# Fitting a nanobody to a bacterial acyl carrier protein

A tryptophan sits in a loop of this bacterial acyl carrier protein, offering a broad aromatic face to an approaching binder. Around it lie a leucine, a tyrosine, several charged helical residues and a glycine-rich turn.

Target: MNIFERVKKIVADILDIEEQKILSWTYLIRELGAESIDLLELAVSLNAGFQIEIRDDDIFLRKLRRYLEEAKEKGLDQHSYLAGQYPFLSNSRIGEILKELKGGPVLTIEDLVSYISYYQNK

Starting nanobody: QVQLVESGGGLVQAGGSLRLSCAASGFTFSPVRMYWYRQAPGKEREWVAAIHYDGDRTEYADSVKGRFTISRDNAKNTVYLQMNSLKPEDTAVYYCYVPYEGNYWGQGTQVTVSA

Modelled complex:
């Protein structure tokens, strides 16, 4: 079972929803309604399931708006600054995040998969 | 502010086709994902199809895969659902949905498929 399928099962179990509602680009917060307590449980489950250290601020993009503000204050390119802070995200995904922010929280299932893939050292 | 207006529903015989449209307005040039849902009488609203704002990435519920095609015209902020080989079980109110600064639903358009 690949990383996406395993993450999908964990997310579906925690949120008590059907797996078929979960796409790779599904918004965890904006669409599935994940709350702070769900994210805490998710971090614990992903740690146990994949045997990796989960850094909540990184995997859940919690400092995203702070990093954008820091880049602005420092006169730095926002795309490059975010790429440095989130090395597990592709340049393409960072570009999407910058376009999507106006619509609300941007965290997706695929972002979780990217974090796990990057830190699992496989 | 955000408005979604569905059209194109109607009565059609089994095996027939319909094309639904969802015209969206009130966006501020932010890219959005757009969805079709449907709700049959006495049942929960269910997801039917999804399209990414780039127009290339699409997904379908298993019950409609191969028969329905979602597409979009970003210049018109309009999403389409081409429904072919319609079955009585496709009878439902079809809704357009956008997860943008909240969750916006259209008023729906009725599709009725007679045997």
């Amino acid at each position: 079972m690949n990383i996406f399928e395993r993450v999908k099962k964990i997310v579906a179990d925690i949120l008590d929803i059907e797996e078929q509602k979960i796409l790779s680009w599904t918004y965890l917060i904006r669409e599935l309604g994940a709350e702070s307590i769900d994210l805490l449980e998710l971090a614990v489950s992903l740690n146990a399931g994949f045997q990796i250290e989960i850094r909540d601020d990184d995997i859940f993009l919690r400092k995203l708006r702070r990093y954008l503000e820091e880049a602005k204050e420092k006169g730095l390119d926002q795309h490059s600054y975010l790429a440095g802070q989130y090395p597990f995200l592709s340049n393409s995904r960072i570009g999407e995040i910058l376009k999507e922010l106006k619509g609300g929280p941007v965290l997706t299932i695929e972002d979780l998969v990217s974090y796990i893939s990057y830190y699992q050292n496989k | 502010q955000v408005q979604l207006v569905e059209s194109g529903g109607g009565l059609v015989q089994a095996g027939g086709s319909l094309r639904l449209s969802c015209a969206a307005s009130g966006f501020t040039f932010s890219p959005v994902r757009m969805y079709w849902y449907r709700q049959a009488p006495g049942k929960e609203r269910e997801w039917v199809a999804a399209i990414h704002y780039d127009g290339d990435r699409t997904e379908y519920a298993d019950s409609v895969k191969g028969r329905f095609t979602i597409s979009r015209d970003n210049a018109k902020n309009t999403v389409y659902l081409q429904m072919n080989s319609l079955k009585p079980e496709d009878t439902a109110v079809y809704y357009c949905y956008v997860p943008y600064e909240g969750n916006y639903w259209g008023q729906g358009t009725q599709v009725t498929v007679s045997a």

All structures and outcomes here are computed predictions, not measurements. Numbering runs sequentially along each chain rather than following an antibody scheme.

The nanobody begins with CDR1 and CDR2 around that tryptophan, the target's W25, and CDR3 reaching toward the target's R30 and G103. Each step changes the template, meaning the best design so far, and only a variant that scores above it takes its place.

## 1. Positions 35, 100 and 103

What follows from Y to W at position 35, Y to A at position 100 and N to Y at position 103? Predicted binding is sharply reduced. In the template, Y35 in CDR1 hydrogen-bonds to the target's E31, while in CDR3 Y100 rests on the target's G103 and N103 grazes its R30. The variant finds no reliable pose, so its contacts cannot tell us which change matters.

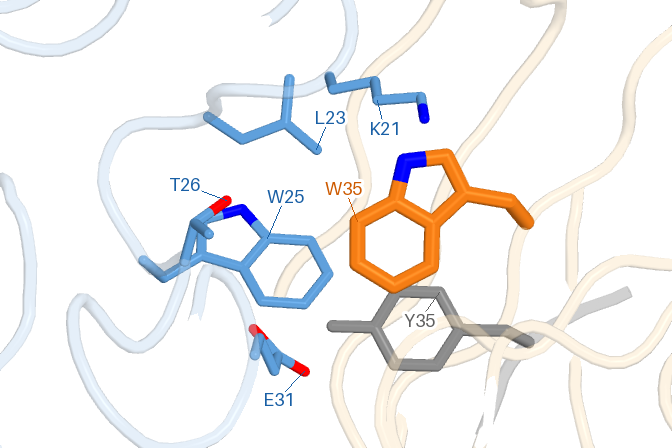
Y to W at position 35 near the target's W25 and E31, with the old side chain gray, the new one orange and target residues blue. Dashes in these pictures mark polar contacts in a single prediction; the text counts only contacts that most of the models share.

## 2. Positions 30, 53 and 57

How about S to N at position 30, Y to F at position 53 and R to K at position 57? Predicted binding is essentially unchanged, and the template stays. Position 30 makes no lasting contact either way. In CDR2, the ring at 53 moves from the target's E100 to its E96. K57 still lies against the target's W25 but trades a salt bridge with E96 for one with E110. Neighboring acids apparently offer alternative partners.

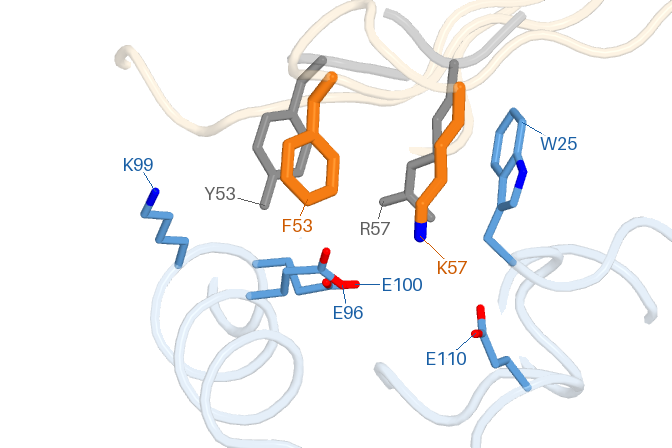
Y to F at position 53 and R to K at position 57, with the target's W25, E96, E100 and E110.

## 3. Positions 33, 53 and 99

What if we make R to D at position 33, Y to K at position 53 and P to F at position 99? The modelled interface deteriorates badly, leaving no dependable pose. The template's R33 lies across the target's W25 and Y27 and pairs with its E100, which aspartate might repel. The binder's P99, nestled against the target's Y27, R30 and E31, also becomes much bulkier, and the ring at 53 disappears.

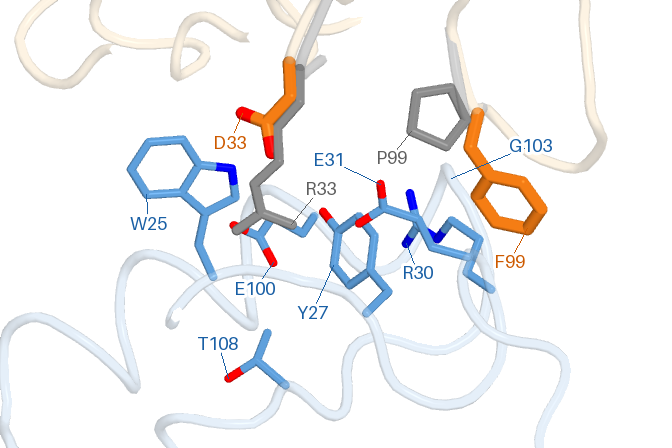
R to D at position 33 and P to F at position 99, overlaid on the earlier pose by the target's W25, Y27 and E100.

## 4. Positions 53, 97 and 99

Where do Y to W at position 53, Y to F at position 97 and P to Y at position 99 lead? This variant scores below the template, and its placement is uncertain. Y97 in CDR3 only brushes the target's E31, whereas the binder's Y53 and P99 sit directly against the target. Enlarging those residues may crowd the interface.

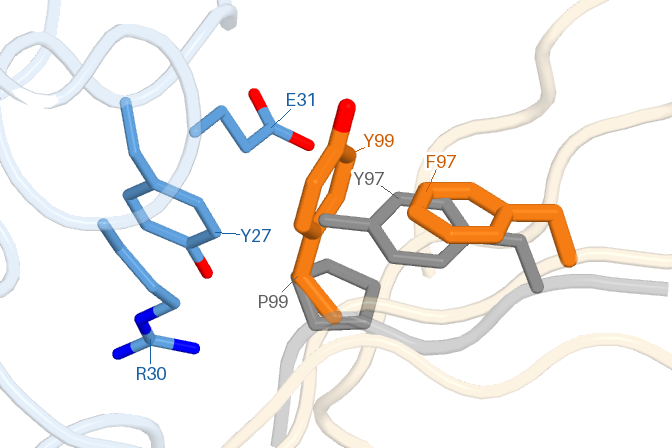
P to Y at position 99 and Y to F at position 97, near the target's Y27, R30 and E31.

## 5. Positions 57, 99 and 101

What comes of R to G at position 57, P to A at position 99 and E to Y at position 101? The modelled interaction gets weaker, with no settled pose. Glycine cannot reproduce R57's packing on the target's W25 or its salt bridge to E96. Alanine removes proline's backbone restraint, and the binder's E101 gives up a fit against the target's G103. Any of these could contribute.

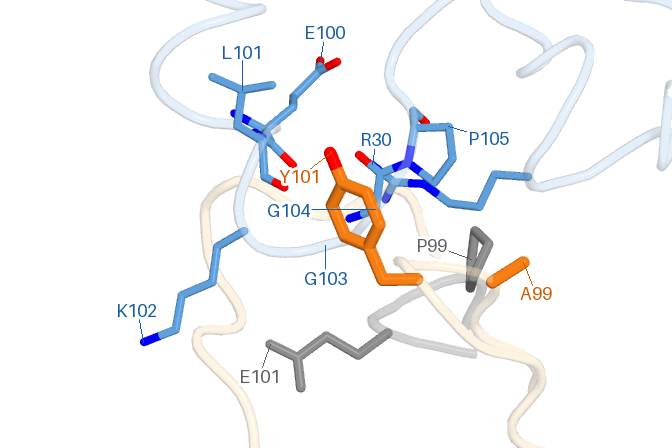
P to A at position 99 and E to Y at position 101, overlaid on the earlier pose by the target's R30 and G103.

## 6. Position 100

What does Y to E at position 100 do alone? It is expected to hurt, and the variant cannot be placed with confidence. The template's tyrosine covers the target's G103. Glycine leaves its backbone exposed, which plausibly suits a flat ring better than a flexible carboxylate.

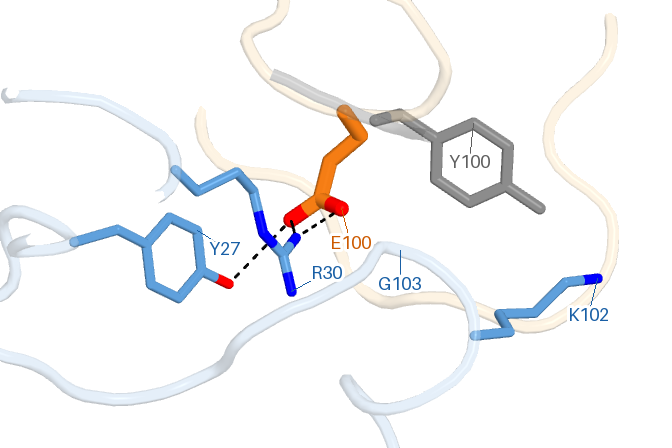
Y to E at position 100, near the target's R30, K102 and G103.

## 7. Position 33

How does R to K at position 33 fare? Predicted binding is improved, and this becomes the template. Lysine keeps the hydrogen bond to the backbone of the target's W25 and the packing on W25 and Y27. It loses the salt bridge with the target's E100, but also the close approach to the positively charged R93. Meanwhile the binder's Y53 gains a hydrogen bond to that E100. Relieved repulsion and the new bond may outweigh the lost pairing.

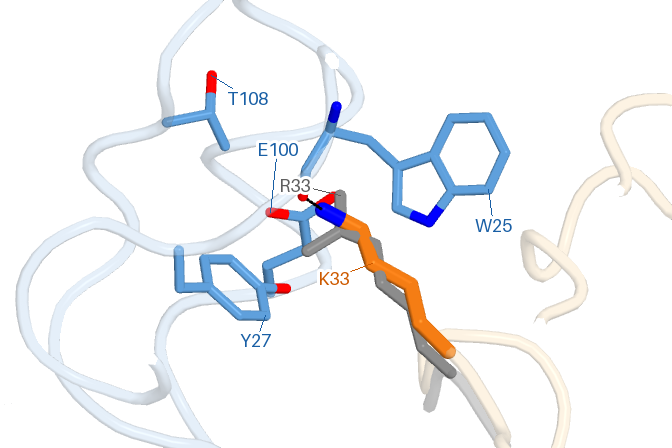
R to K at position 33, with the target's W25, Y27 and E100.

## 8. Position 101

What happens with E to F at position 101? The variant scores far below the template and lacks a credible pose. E101 lies against the target's G103, joined to it by a hydrogen bond between backbones. Phenylalanine could in principle make that bond too, so perhaps its ring fits poorly in this template's arrangement.

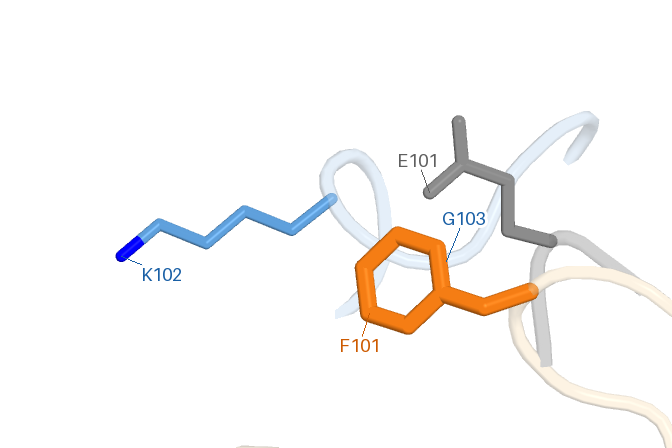
E to F at position 101, overlaid on the earlier pose by the target's K102 and G103.

## 9. Positions 52, 59 and 99

Suppose we make H to R at position 52, E to F at position 59 and P to D at position 99: what then? Predicted binding is greatly reduced, and no clear pose emerges. In the template's CDR2, H52 and E59 both touch the target's W25, with E59 also reaching L23. Reshaping them may spoil that fit, while aspartate at 99 would bring negative charge toward the target's E31.

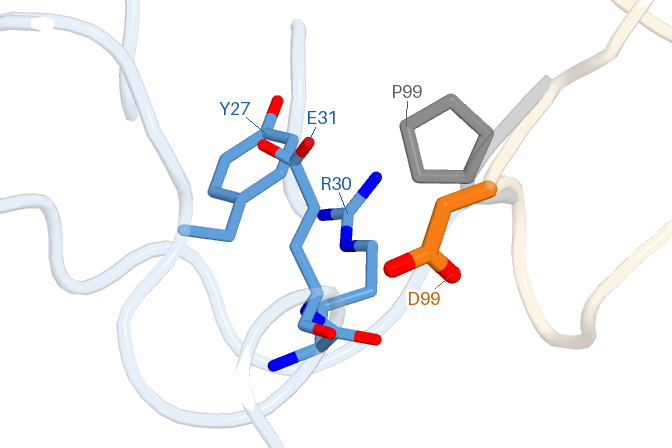
P to D at position 99, overlaid on the earlier pose by the target's Y27, R30 and E31.

## 10. Positions 35, 57 and 99

What should we expect from Y to W at position 35, R to K at position 57 and P to I at position 99? The modelled interaction gets much weaker, with no trustworthy placement. Lysine at 57 is tolerated within step 2's combination, so suspicion falls more on the binder's Y35 and P99. Both adjoin the target's E31, and both are replaced by something larger.

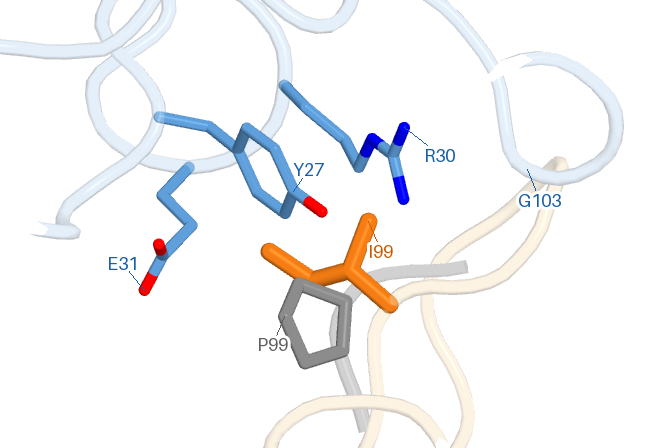
P to I at position 99, overlaid on the earlier pose by the target's Y27, R30 and E31.

## 11. Positions 33, 57 and 101

How do K to R at position 33, R to K at position 57 and E to Y at position 101 work together? They are expected to hurt considerably, and the pose is unresolved. Arginine undoes step 7's change beside the target's W25, and tyrosine puts a ring where E101 meets the target's G103. The resemblance to step 8 is suggestive, though nothing is isolated here.

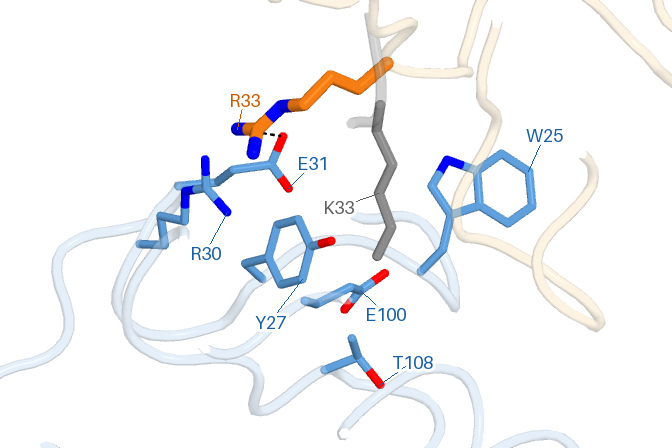
K to R at position 33, with the target's W25, Y27 and E100.

## 12. Position 53

What is the effect of Y to A at position 53? The modelled interface deteriorates severely, with no reliable pose remaining. Y53 both packs against and hydrogen-bonds to the target's E100, and a methyl group can replace neither role. Since phenylalanine is tolerated in step 2, the ring may matter more than the hydroxyl.

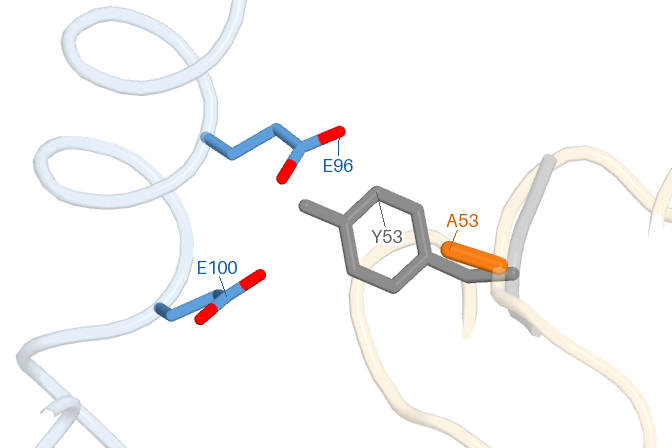
Y to A at position 53, overlaid on the earlier pose by the target's E96 and E100.

## 13. Position 100

And what of Y to N at position 100? It scores below the template. Where tyrosine rests on the target's G103, asparagine merely skims G103 and R30. A neutral replacement thus falls short, as the acidic one does in step 6, which suggests that lost aromatic surface is the common cause.

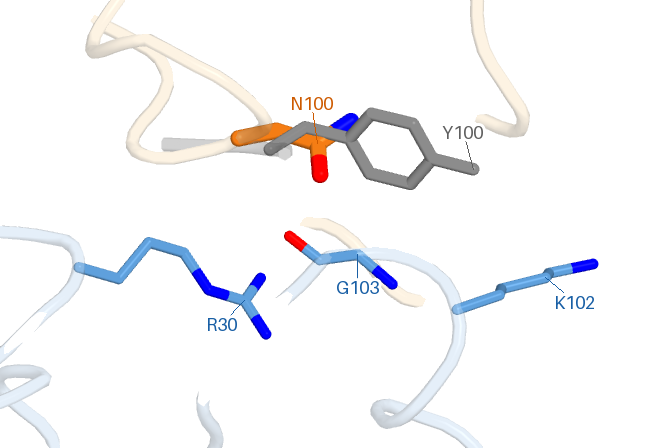
Y to N at position 100, with the target's R30, K102 and G103.

## 14. Position 35

What does Y to W at position 35 do by itself? Predicted binding is drastically reduced, and the variant has no convincing pose. Tyrosine packs against the target's E31 and hydrogen-bonds to it. Tryptophan is wider and holds its hydrogen-bond donor elsewhere, so it probably cannot copy that geometry. This change could be enough to account for steps 1 and 10.

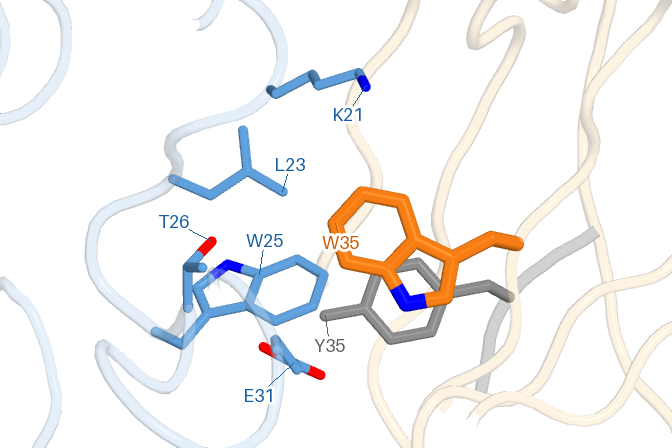
Y to W at position 35, with the target's L23, W25 and E31.

## 15. Positions 31, 33 and 100

What results from P to R at position 31, K to E at position 33 and Y to E at position 100? The modelled interaction gets far weaker, and placement is again uncertain. The binder's P31 touches the target's K99, which arginine could repel. Glutamate at 33 would sit near the target's acidic E100, and the change at 100 already scores poorly alone in step 6.

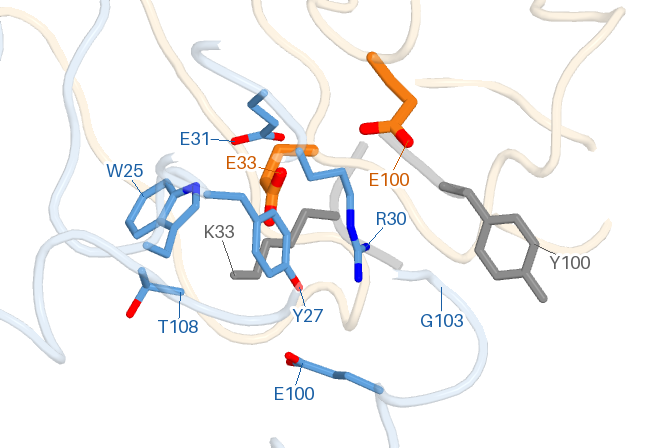
K to E at position 33 and Y to E at position 100, near the target's W25, E100 and G103.

## 16. Positions 32, 33 and 103

Where do V to L at position 32, K to H at position 33 and N to Q at position 103 take us? The modelled interface improves, and all three changes enter the template. H33 keeps the packing on the target's W25 and Y27, though the hydrogen bond to W25's backbone is gone. Position 32 still has no steady partner, and 103 grazes the target's E31 instead of R30. A compact, mostly neutral ring may suit those aromatics, but the contacts do not establish which change helps.

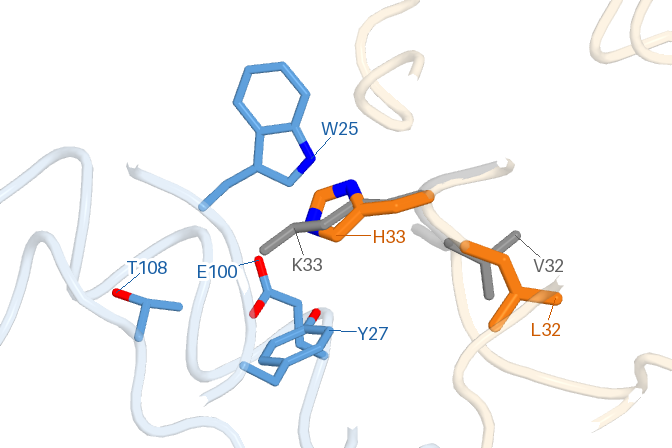
K to H at position 33 and V to L at position 32, near the target's W25 and Y27.

## 17. Positions 29, 32 and 101

What about F to S at position 29, L to V at position 32 and E to F at position 101? The modelled interaction gets much stronger, giving a new template in a shifted pose. F101 moves its backbone hydrogen bond from the target's G103 to R30 and packs against R30 and P105. The binder's P31 leaves the target's K99 for K102 and G103, and its backbone bonds to R30. Some packing is lost, that of the binder's Y35 on E31 and of its P99 on Y27.

Position 29 only brushes the target's K102 before and after, and 32 stays out of steady contact. Why does F101 fare so differently in step 8? That variant differs at 29, 33 and 103, so the ring's fit probably depends on one or more of those positions.

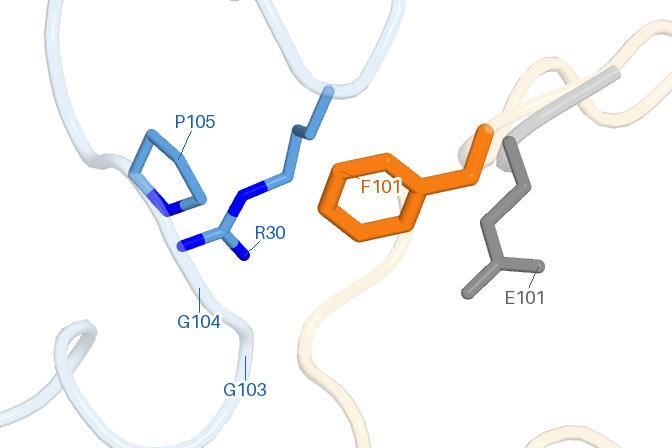
E to F at position 101, with the old binder overlaid on the new pose by the target's R30, G103 and P105.

## 18. Position 99

What does P to K at position 99 bring? The variant scores far below the template. Lysine packs against the target's E31 as proline does, with no salt bridge appearing, so the contacts do not explain the drop. Proline may be holding CDR3 in shape, which would fit the poor showing of every variant that replaces it.

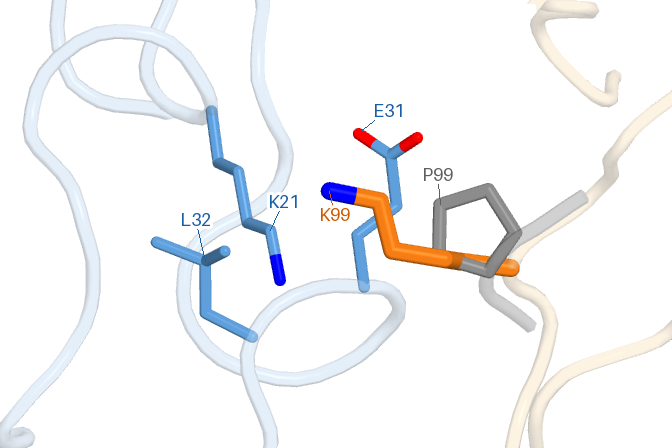
P to K at position 99, with the target's K21, E31 and L32.

## 19. Positions 33, 101 and 103

How do H to R at position 33, F to W at position 101 and Q to N at position 103 compare? Predicted binding is heavily reduced, so the template stands. R33 regains its salt bridge with the target's E100, along with its closeness to R93. W101 leaves the target's R30 to lie along K102 through P105, and N103 only grazes R30. The binder's P31 returns to the target's K99, losing its bond to R30. The interface resembles the starting one, suggesting that the added contacts do not compensate for losing the shifted arrangement.

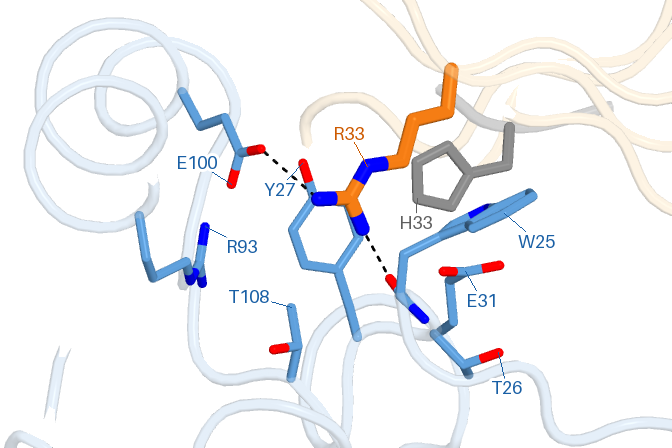
H to R at position 33, with the target's W25, Y27, R93 and E100.

## What this target wants

The best design comes from step 17 and scores far above the start, with a confidently modelled interface. It carries S29, H33, F101 and Q103, with position 32 back at valine.

Final nanobody: QVQLVESGGGLVQAGGSLRLSCAASGFTSSPVHMYWYRQAPGKEREWVAAIHYDGDRTEYADSVKGRFTISRDNAKNTVYLQMNSLKPEDTAVYYCYVPYFGQYWGQGTQVTVSA

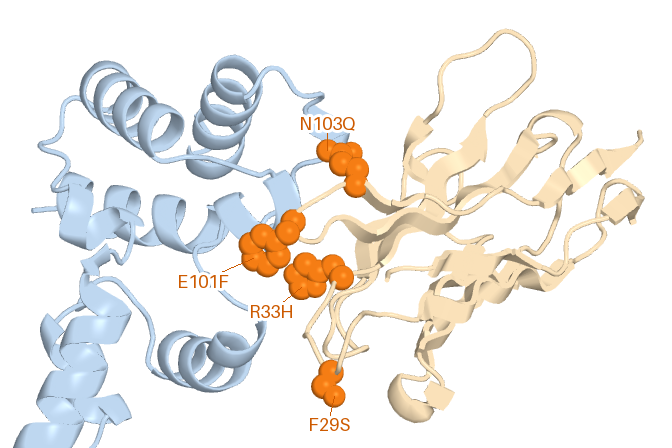
The final complex, with the target pale blue, the binder pale orange and side chains that differ from the start as orange spheres.

The predictions favor surrounding the target's W25. In the final design, the binder's A50, H52 and R57 pack against it, while H33 hydrogen-bonds to its backbone and also touches Y27 and E31. Nearby, the binder's W47 and E59 cover the target's L23, and a positive side chain at 57 reaches the acidic helix at E96.

They also favor tyrosine at 35 for bonding to the target's E31, an aromatic ring at 53 against its E100, proline at 99, and tyrosine at 100 by its R30 and G103. Phenylalanine at 101 suits the target's R30 and P105, but is favored only in the shifted pose, with S29, H33 and Q103 present and the binder's P31 also bonded to R30.

The predictions argue against tryptophan at 35, small or charged replacements for the rings at 53 and 100, giving up proline at 99, and arginine at 33 near the target's R93. Acids at 33 also look unpromising, although they appear only alongside other changes.